# Fitting a nanobody to the helices of an XRE family regulator

A surface built from helices poses a particular chemical problem. Most of its backbone groups are already hydrogen-bonded to one another, so a binder must work largely with the projecting side chains, some oily, some polar and some charged. Here the surface belongs to an XRE family transcriptional regulator from Enterobacterales, and the binder is a nanobody.

Target sequence, which may be one domain of the protein: MTGYELRLWRKGMNWSSDRAAEELGVSLRTWKVYEKSEKVSRVVELATVTLSIAAAVPSFGHRKTTKEKIITMIQTLTGAAGLIGRR

Starting nanobody: DVQLVESGGGLVQAGGSLRLSCAASGFSDLFPAMYWGRQAPGKGREWVSGINWNSGNTAYASSVKGRFTISRDNAKNTLYLQMNNLKPEDTALYYCARGVTFYPSAAYWGQGTQVTVSS

Backbone model:
Amino acid sequence: MTGYELRLWRKGMNWSSDRAAEELGVSLRTWKVYEKSEKVSRVVELATVTLSIAAAVPSFGHRKTTKEKIITMIQTLTGAAGLIGRR
Amino acid sequence: DVQLVESGGGLVQAGGSLRLSCAASGFSDLFPAMYWGRQAPGKGREWVSGINWNSGNTAYASSVKGRFTISRDNAKNTLYLQMNNLKPEDTALYYCARGVTFYPSAAYWGQGTQVTVSS
Repeated sequence: MTGYELRLWRKGMNWSSDRAAEELGVSLRTWKVYEKSEKVSRVVELATVTLSIAAAVPSFGHRKTTKEKIITMIQTLTGAAGLIGRR
Repeated sequence: DVQLVESGGGLVQAGGSLRLSCAASGFSDLFPAMYWGRQAPGKGREWVSGINWNSGNTAYASSVKGRFTISRDNAKNTLYLQMNNLKPEDTALYYCARGVTFYPSAAYWGQGTQVTVSS
């Protein structure tokens, strides 16, 4: 994951740089360094997966949301981050 | 069934305009992000523009900012890319994608539509 891709992730979340820094527990200055990096750390990449899932939790209870859709959403995020596949 | 179907590609002269469409069906609130990507022959994929379907928030790659406009029609469940002042370097297969965020998590991809810009 590049810093440019991290910026795209943040924009997709509709978050300011201030909000993204707060959610990661880092300073705004540190966050801006991450977005300018050629590559972000593995820890930062995994944090985006966690935050994306957390943001989606309110939608899991919607009547049209099925177990299969939730599983697909989580597998999409974890697969993109190269997490251990299911067996 | 989830489907993404691109259309509106073609051959156009430099300086011309095209409007791409992506018809979307079978999606849930869990995938609020849609975006356009492109791949030129012999090159890697490039992210072009994205929109959050829920908020309407948009973003553009620097190479297309000011020339391309992403929009949506919620009634038709359709994503658009208006491409103005086209250049030969815009020649690519343009595809739409849908996912949880703009990048790196595309859950669904269209087959793409070819755009060719002649000099």

Numbering is sequential along each chain and follows no antibody scheme. Every structure and outcome below is a computed view of the interface, and none comes from an experiment.

In the starting model, the nanobody uses all three binding loops. Leu30 and Phe31 of CDR1 lie against target residues between Ser59 and Met73. Asn52 and Asn57 of CDR2 hydrogen-bond to the target backbone at Gly12 and Lys11. CDR3 spans from the target's Leu8 and Trp9 to its Thr76 and Leu77, and framework residue Trp47 also rests on Leu8. Each step applies substitutions to the best design so far, called the current lead, and is judged against it.

## The CDR1 patch and the center of CDR3

Step 1 makes L30D/N57D, in CDR1 and CDR2, and the variant is predicted to bind worse. Leu30 nestles among target Ser59, Phe60, Thr65, Lys69, Ile70 and Met73, whereas aspartate keeps only Ser59. Asp57 loses the hydrogen bond to the target's Lys11 backbone. A carboxylate probably suits neither an oily patch nor a site that needs a hydrogen-bond donor, but the two costs cannot be separated. The starting design remains the current lead.

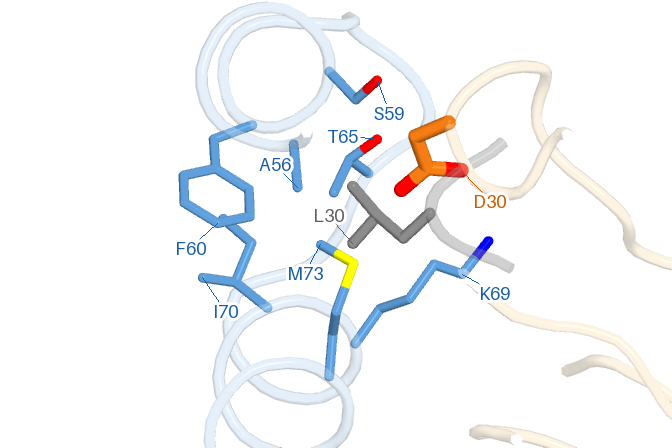
L30D near target Phe60, Ile70 and Met73, with the old side chain gray, the new one orange and target residues blue. In every panel, a dashed line is a polar contact in that particular model; the discussion ignores those that don't recur across predictions.

Step 2 tries T101G/A106S in CDR3, and computed binding goes down. Glycine has no side chain to replace the packing of Thr101 against target Trp9, and it may also loosen the loop. Ser106 only grazes the target, much as alanine does, while neighboring Ala107 loses contact with target Thr76. Neither substitution is kept.

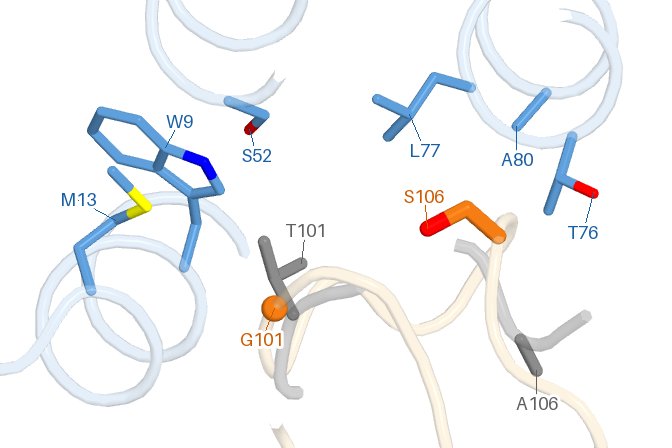
T101G/A106S with target Trp9, Thr76, Leu77 and Ala80.

In step 3, F102K in CDR3 sends computed binding down sharply. The Phe102 ring covers target Leu8, Lys11 and Gly12, where glycine's lack of a side chain leaves room for a flat group. Lysine plausibly fits this surface poorly, and would bring positive charge near Lys11. The variant cannot be placed reliably on the target, so its contacts are unknown, and it is dropped.

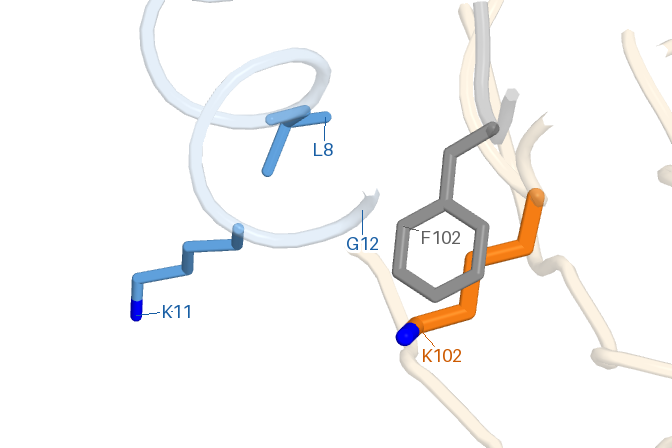
F102K with target Leu8, Lys11 and Gly12.

Step 4 introduces L30Y/F31I in CDR1, which is predicted to bind far worse. Again no trustworthy arrangement of the complex emerges. Tyrosine may force a hydroxyl into the nonpolar patch that holds Leu30, and branched isoleucine may fail to replace the Phe31 ring against target Thr72 and Met73. Either could be responsible, and the current lead stands.

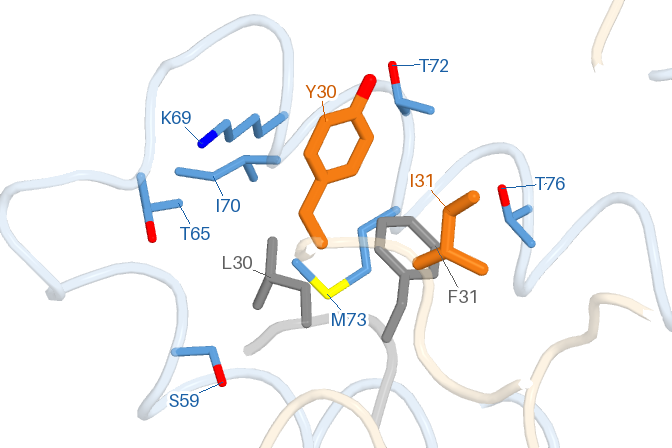
L30Y/F31I with target Lys69, Ile70, Thr72 and Met73.

## CDR2 and the flanks of CDR3

Step 5 brings W53V/S55Q into CDR2, and computed binding goes up. Ser55 only brushes target Asn14, in a loop, whereas the longer glutamine packs against it. Neither tryptophan nor valine at 53 makes a persistent contact. In CDR1, a backbone hydrogen bond from Gly26 to target Lys69 replaces packing by Ser28. The added reach at 55 may help, but an indirect effect of Val53 is also possible. Both substitutions enter the current lead.

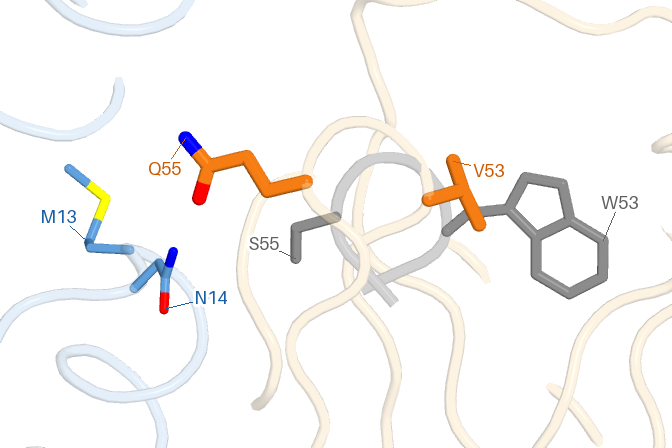
W53V/S55Q with target Met13 and Asn14.

Step 6, Q55S/S105L, leaves predicted binding about the same. Restoring serine gives up the packing on target Asn14, while Leu105 in CDR3 settles against target Ala80, which Ser105 hardly reaches. A loss and a gain may cancel, or both may be small, so the credit for step 5 stays unresolved. The current lead retains Gln55 and Ser105.

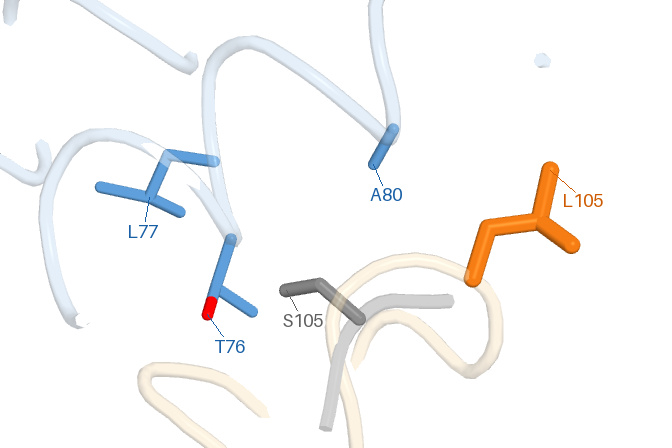
S105L with target Thr76, Leu77 and Ala80.

With Y108T at the end of CDR3, step 7 shows essentially no change in computed binding. Tyr108 merely skims target Lys69 and Thr72, and threonine makes no lasting contact. The binder's Gly26 hydrogen bond also disappears, suggesting that neither it nor the ring contributes much. Tyr108 stays.

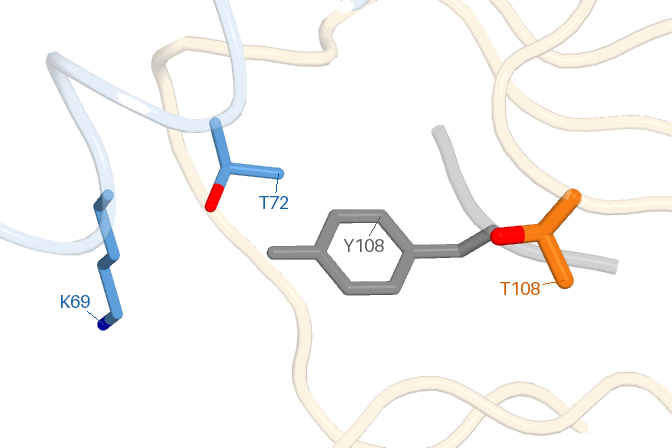
Y108T with target Lys69 and Thr72.

Step 8 combines N57D/T101G, and the result is predicted to bind far worse. Asparagine's amide can donate a hydrogen bond to a backbone carbonyl, which aspartate cannot. Accordingly, the bond to target Lys11 disappears and contact with Asn14 fades, while Gly101 again gives up target Trp9. Losing two holds on the same helix may explain the size of the drop, although neither substitution is tested alone. The pair is discarded.

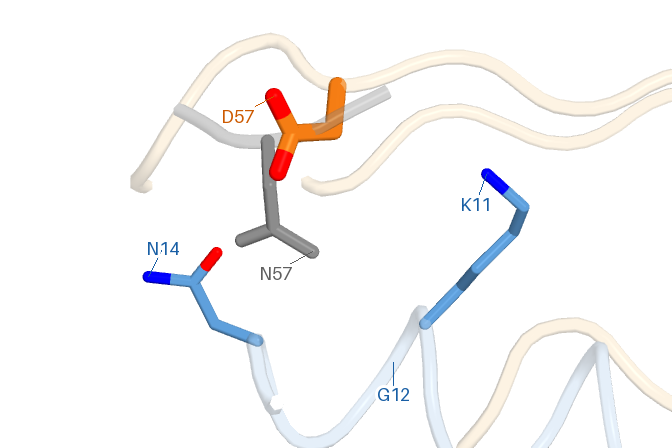
N57D with target Lys11, Gly12 and Asn14.

## Around target Met73, Leu77 and Asn14

Step 9 makes L30F/V100P, in CDR1 and CDR3, and the design is predicted to bind better. Phe30 keeps all of leucine's partners and adds target Ala56. Pro100 retains valine's contact with target Leu77 and trades Met73 for Thr76, which the binder's Phe31 now also reaches. Proline restricts the backbone and may hold CDR3 in a suitable shape, though this step alone cannot apportion the gain. Both are carried forward, despite the loss of a hydrogen bond from Asp29 to target His62.

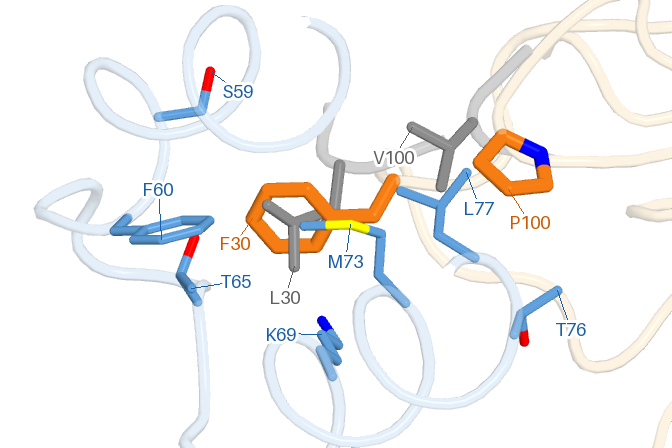
L30F/V100P with target Phe60, Met73, Thr76 and Leu77.

In step 10, S105Y in CDR3 takes computed binding down steeply. Where serine lightly touches target Ala80, tyrosine packs against Trp9, Leu77 and Ala80 and hydrogen-bonds to Thr48. However, the nanobody shifts on the target, and its Ser28, Phe30 and Tyr103 lose contact with target Lys69, Ala56 and Met1, respectively. The ring apparently wins its contacts at the expense of the overall fit, and it is not kept.

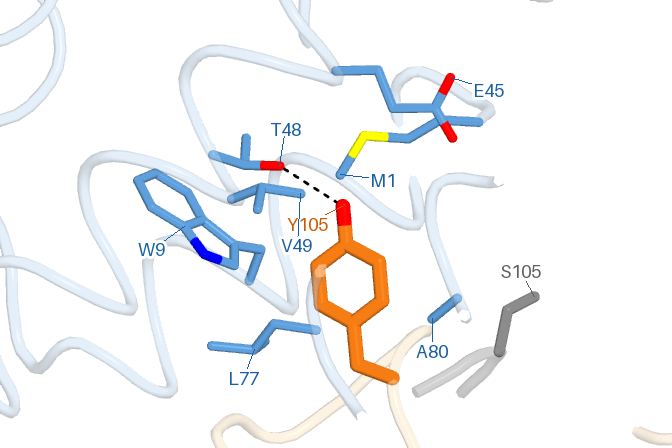
S105Y with target Trp9, Thr48, Leu77 and Ala80.

Step 11 places Q55Y in CDR2, and computed binding goes up. In the current lead, Gln55 now makes only glancing contact with target Gly12, Met13 and Asn14. Tyrosine packs against Met13 and Asn14 with no contact changes elsewhere. Its broad, rigid ring probably covers this helix end better than a flexible amide does. The gain belongs to a single substitution, and Tyr55 joins the current lead.

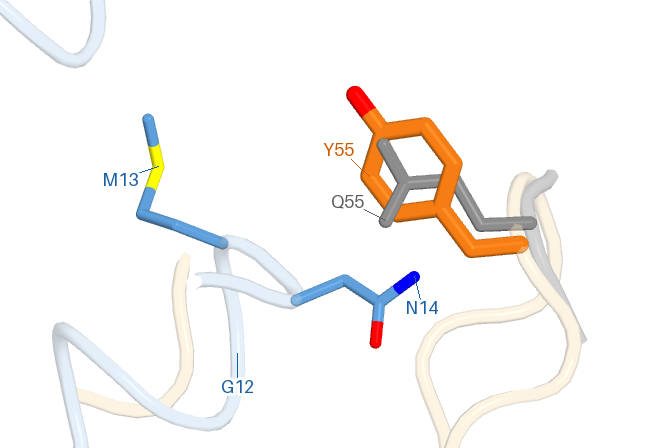
Q55Y with target Gly12, Met13 and Asn14.

## Binder position 30 and the CDR3 surface

Step 12 tests F30L/S105L, which is predicted to bind far worse. Leu30 lacks the ring's contacts with target Ala56 and Ser59, and Leu105 only grazes Thr76. The nanobody shifts, pulling Phe31 off target Thr72 and Thr76 and Pro100 off Thr76. New CDR1 hydrogen bonds to target Lys69 and His62 evidently do not compensate. The current lead is unchanged.

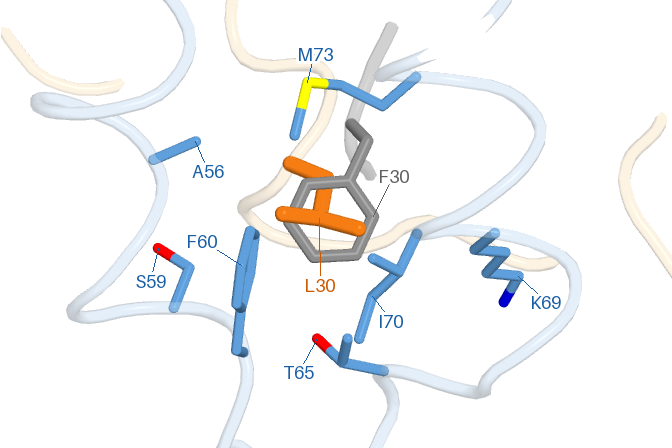
F30L, one of the paired substitutions, with target Ala56, Ser59, Phe60 and Met73.

Step 13 applies F30L alone, and predicted binding holds about level. Leucine gives up only target Ala56, and the binder's Pro100 picks up target Met73. Phe30 stays, but either side chain appears adequate. This points to proline as the likelier source of the gain in step 9, and implicates S105L, at least alongside Leu30, in step 12. Because Leu105 is tolerated in step 6, its cost seems to depend on context, perhaps on the stiffer Pro100 loop.

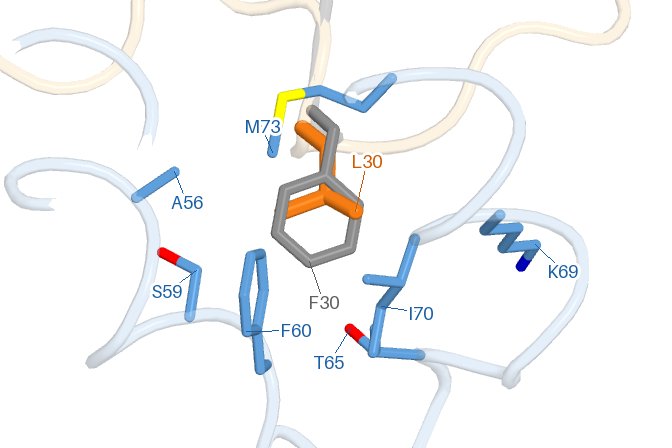
F30L with target Ala56, Phe60, Ile70 and Met73.

Step 14 introduces A106Y in CDR3, and computed binding goes down. Alanine sits just within reach of target Thr76, Leu77 and Ala80. Tyrosine packs against Val49, Leu77 and Ala80 and hydrogen-bonds to Thr48, but the binder's Pro104 loses target Leu8. The added bulk may distort the loop, although the contacts do not fully explain the decline. Ala106 is retained.

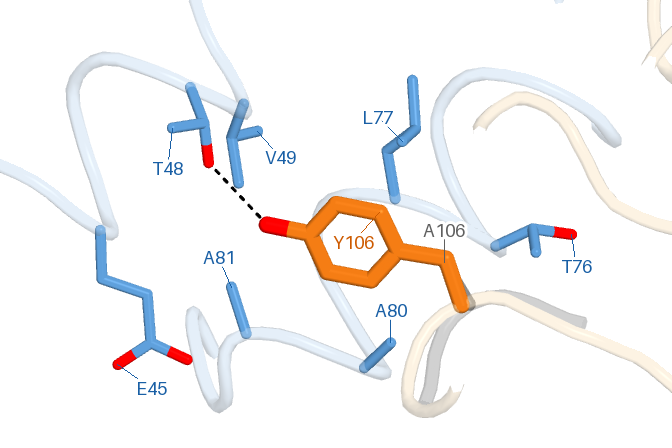
A106Y with target Thr48, Val49, Leu77 and Ala80.

The variant in step 15, F30L/F102I, is predicted to bind far worse. Ile102 keeps target Leu8 but no longer covers Lys11 and Gly12, while Leu30 loses target Ala56 and Ser59. The binder's Asn57 also slips off target Asn14. Since F30L alone is about neutral, F102I is the likely cause. Together with step 3, this suggests that position 102 needs the ring's shape as well as its hydrophobicity. Neither substitution is adopted.

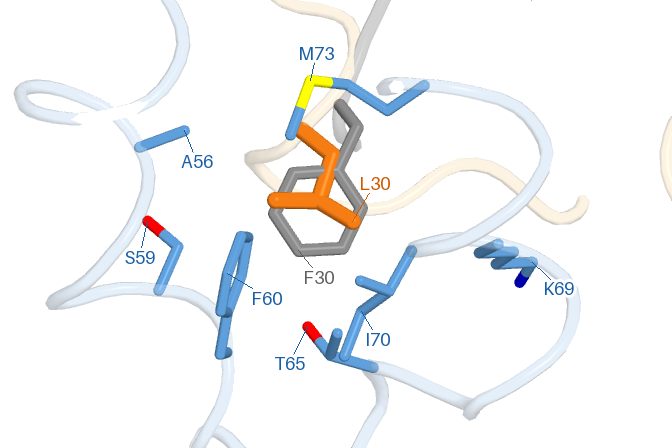
F30L with target Ala56, Ser59, Lys69 and Ile70.

Step 16 makes N57D/A106F, and computed binding goes down by a large margin. Asp57 again forfeits the hydrogen bond to target Lys11. Phe106 gains packing on target Trp9, Val49, Leu77 and Ala80, yet the binder's Phe31, Pro100 and Pro104 lose target Thr72, Thr76 and Leu8, respectively. The missing donor and the added bulk may both contribute, and the variant is set aside.

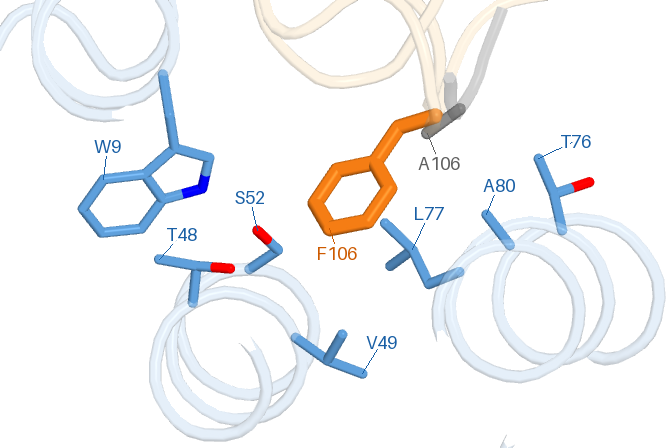
A106F with target Trp9, Val49, Leu77 and Ala80.

## The whole interface

The best design overall is that of step 11. It carries L30F/W53V/S55Y/V100P and is predicted to bind far better than the start, with a confidently modelled interface.

Final nanobody: DVQLVESGGGLVQAGGSLRLSCAASGFSDFFPAMYWGRQAPGKGREWVSGINVNYGNTAYASSVKGRFTISRDNAKNTLYLQMNNLKPEDTALYYCARGPTFYPSAAYWGQGTQVTVSS

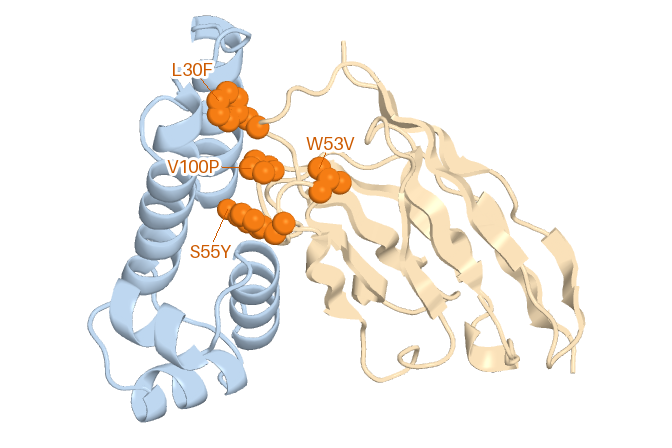
The final complex, with the target pale blue, the binder pale orange and the side chains of L30F/W53V/S55Y/V100P as orange spheres.

The predictions favor a binder that grips with all three loops. In CDR1, they favor leucine or phenylalanine at 30 against target Phe60, Ile70 and Met73, with Phe31 alongside. In CDR2, they favor tyrosine at 55 over target Met13 and Asn14, and probably a hydrogen-bond donor at 57. In CDR3, they favor a flat ring at 102 over target Leu8, Lys11 and Gly12. On less direct evidence, they also favor proline at 100 and threonine at 101 beside target Trp9.

Aspartate at binder position 30 or 57 and glycine at 101 appear only in paired substitutions that lower computed binding, and are best avoided, as are lysine and isoleucine at 102. Positions 105 and 106 are safest kept small, because aromatic side chains there add local contacts while the complex as a whole is predicted to bind worse.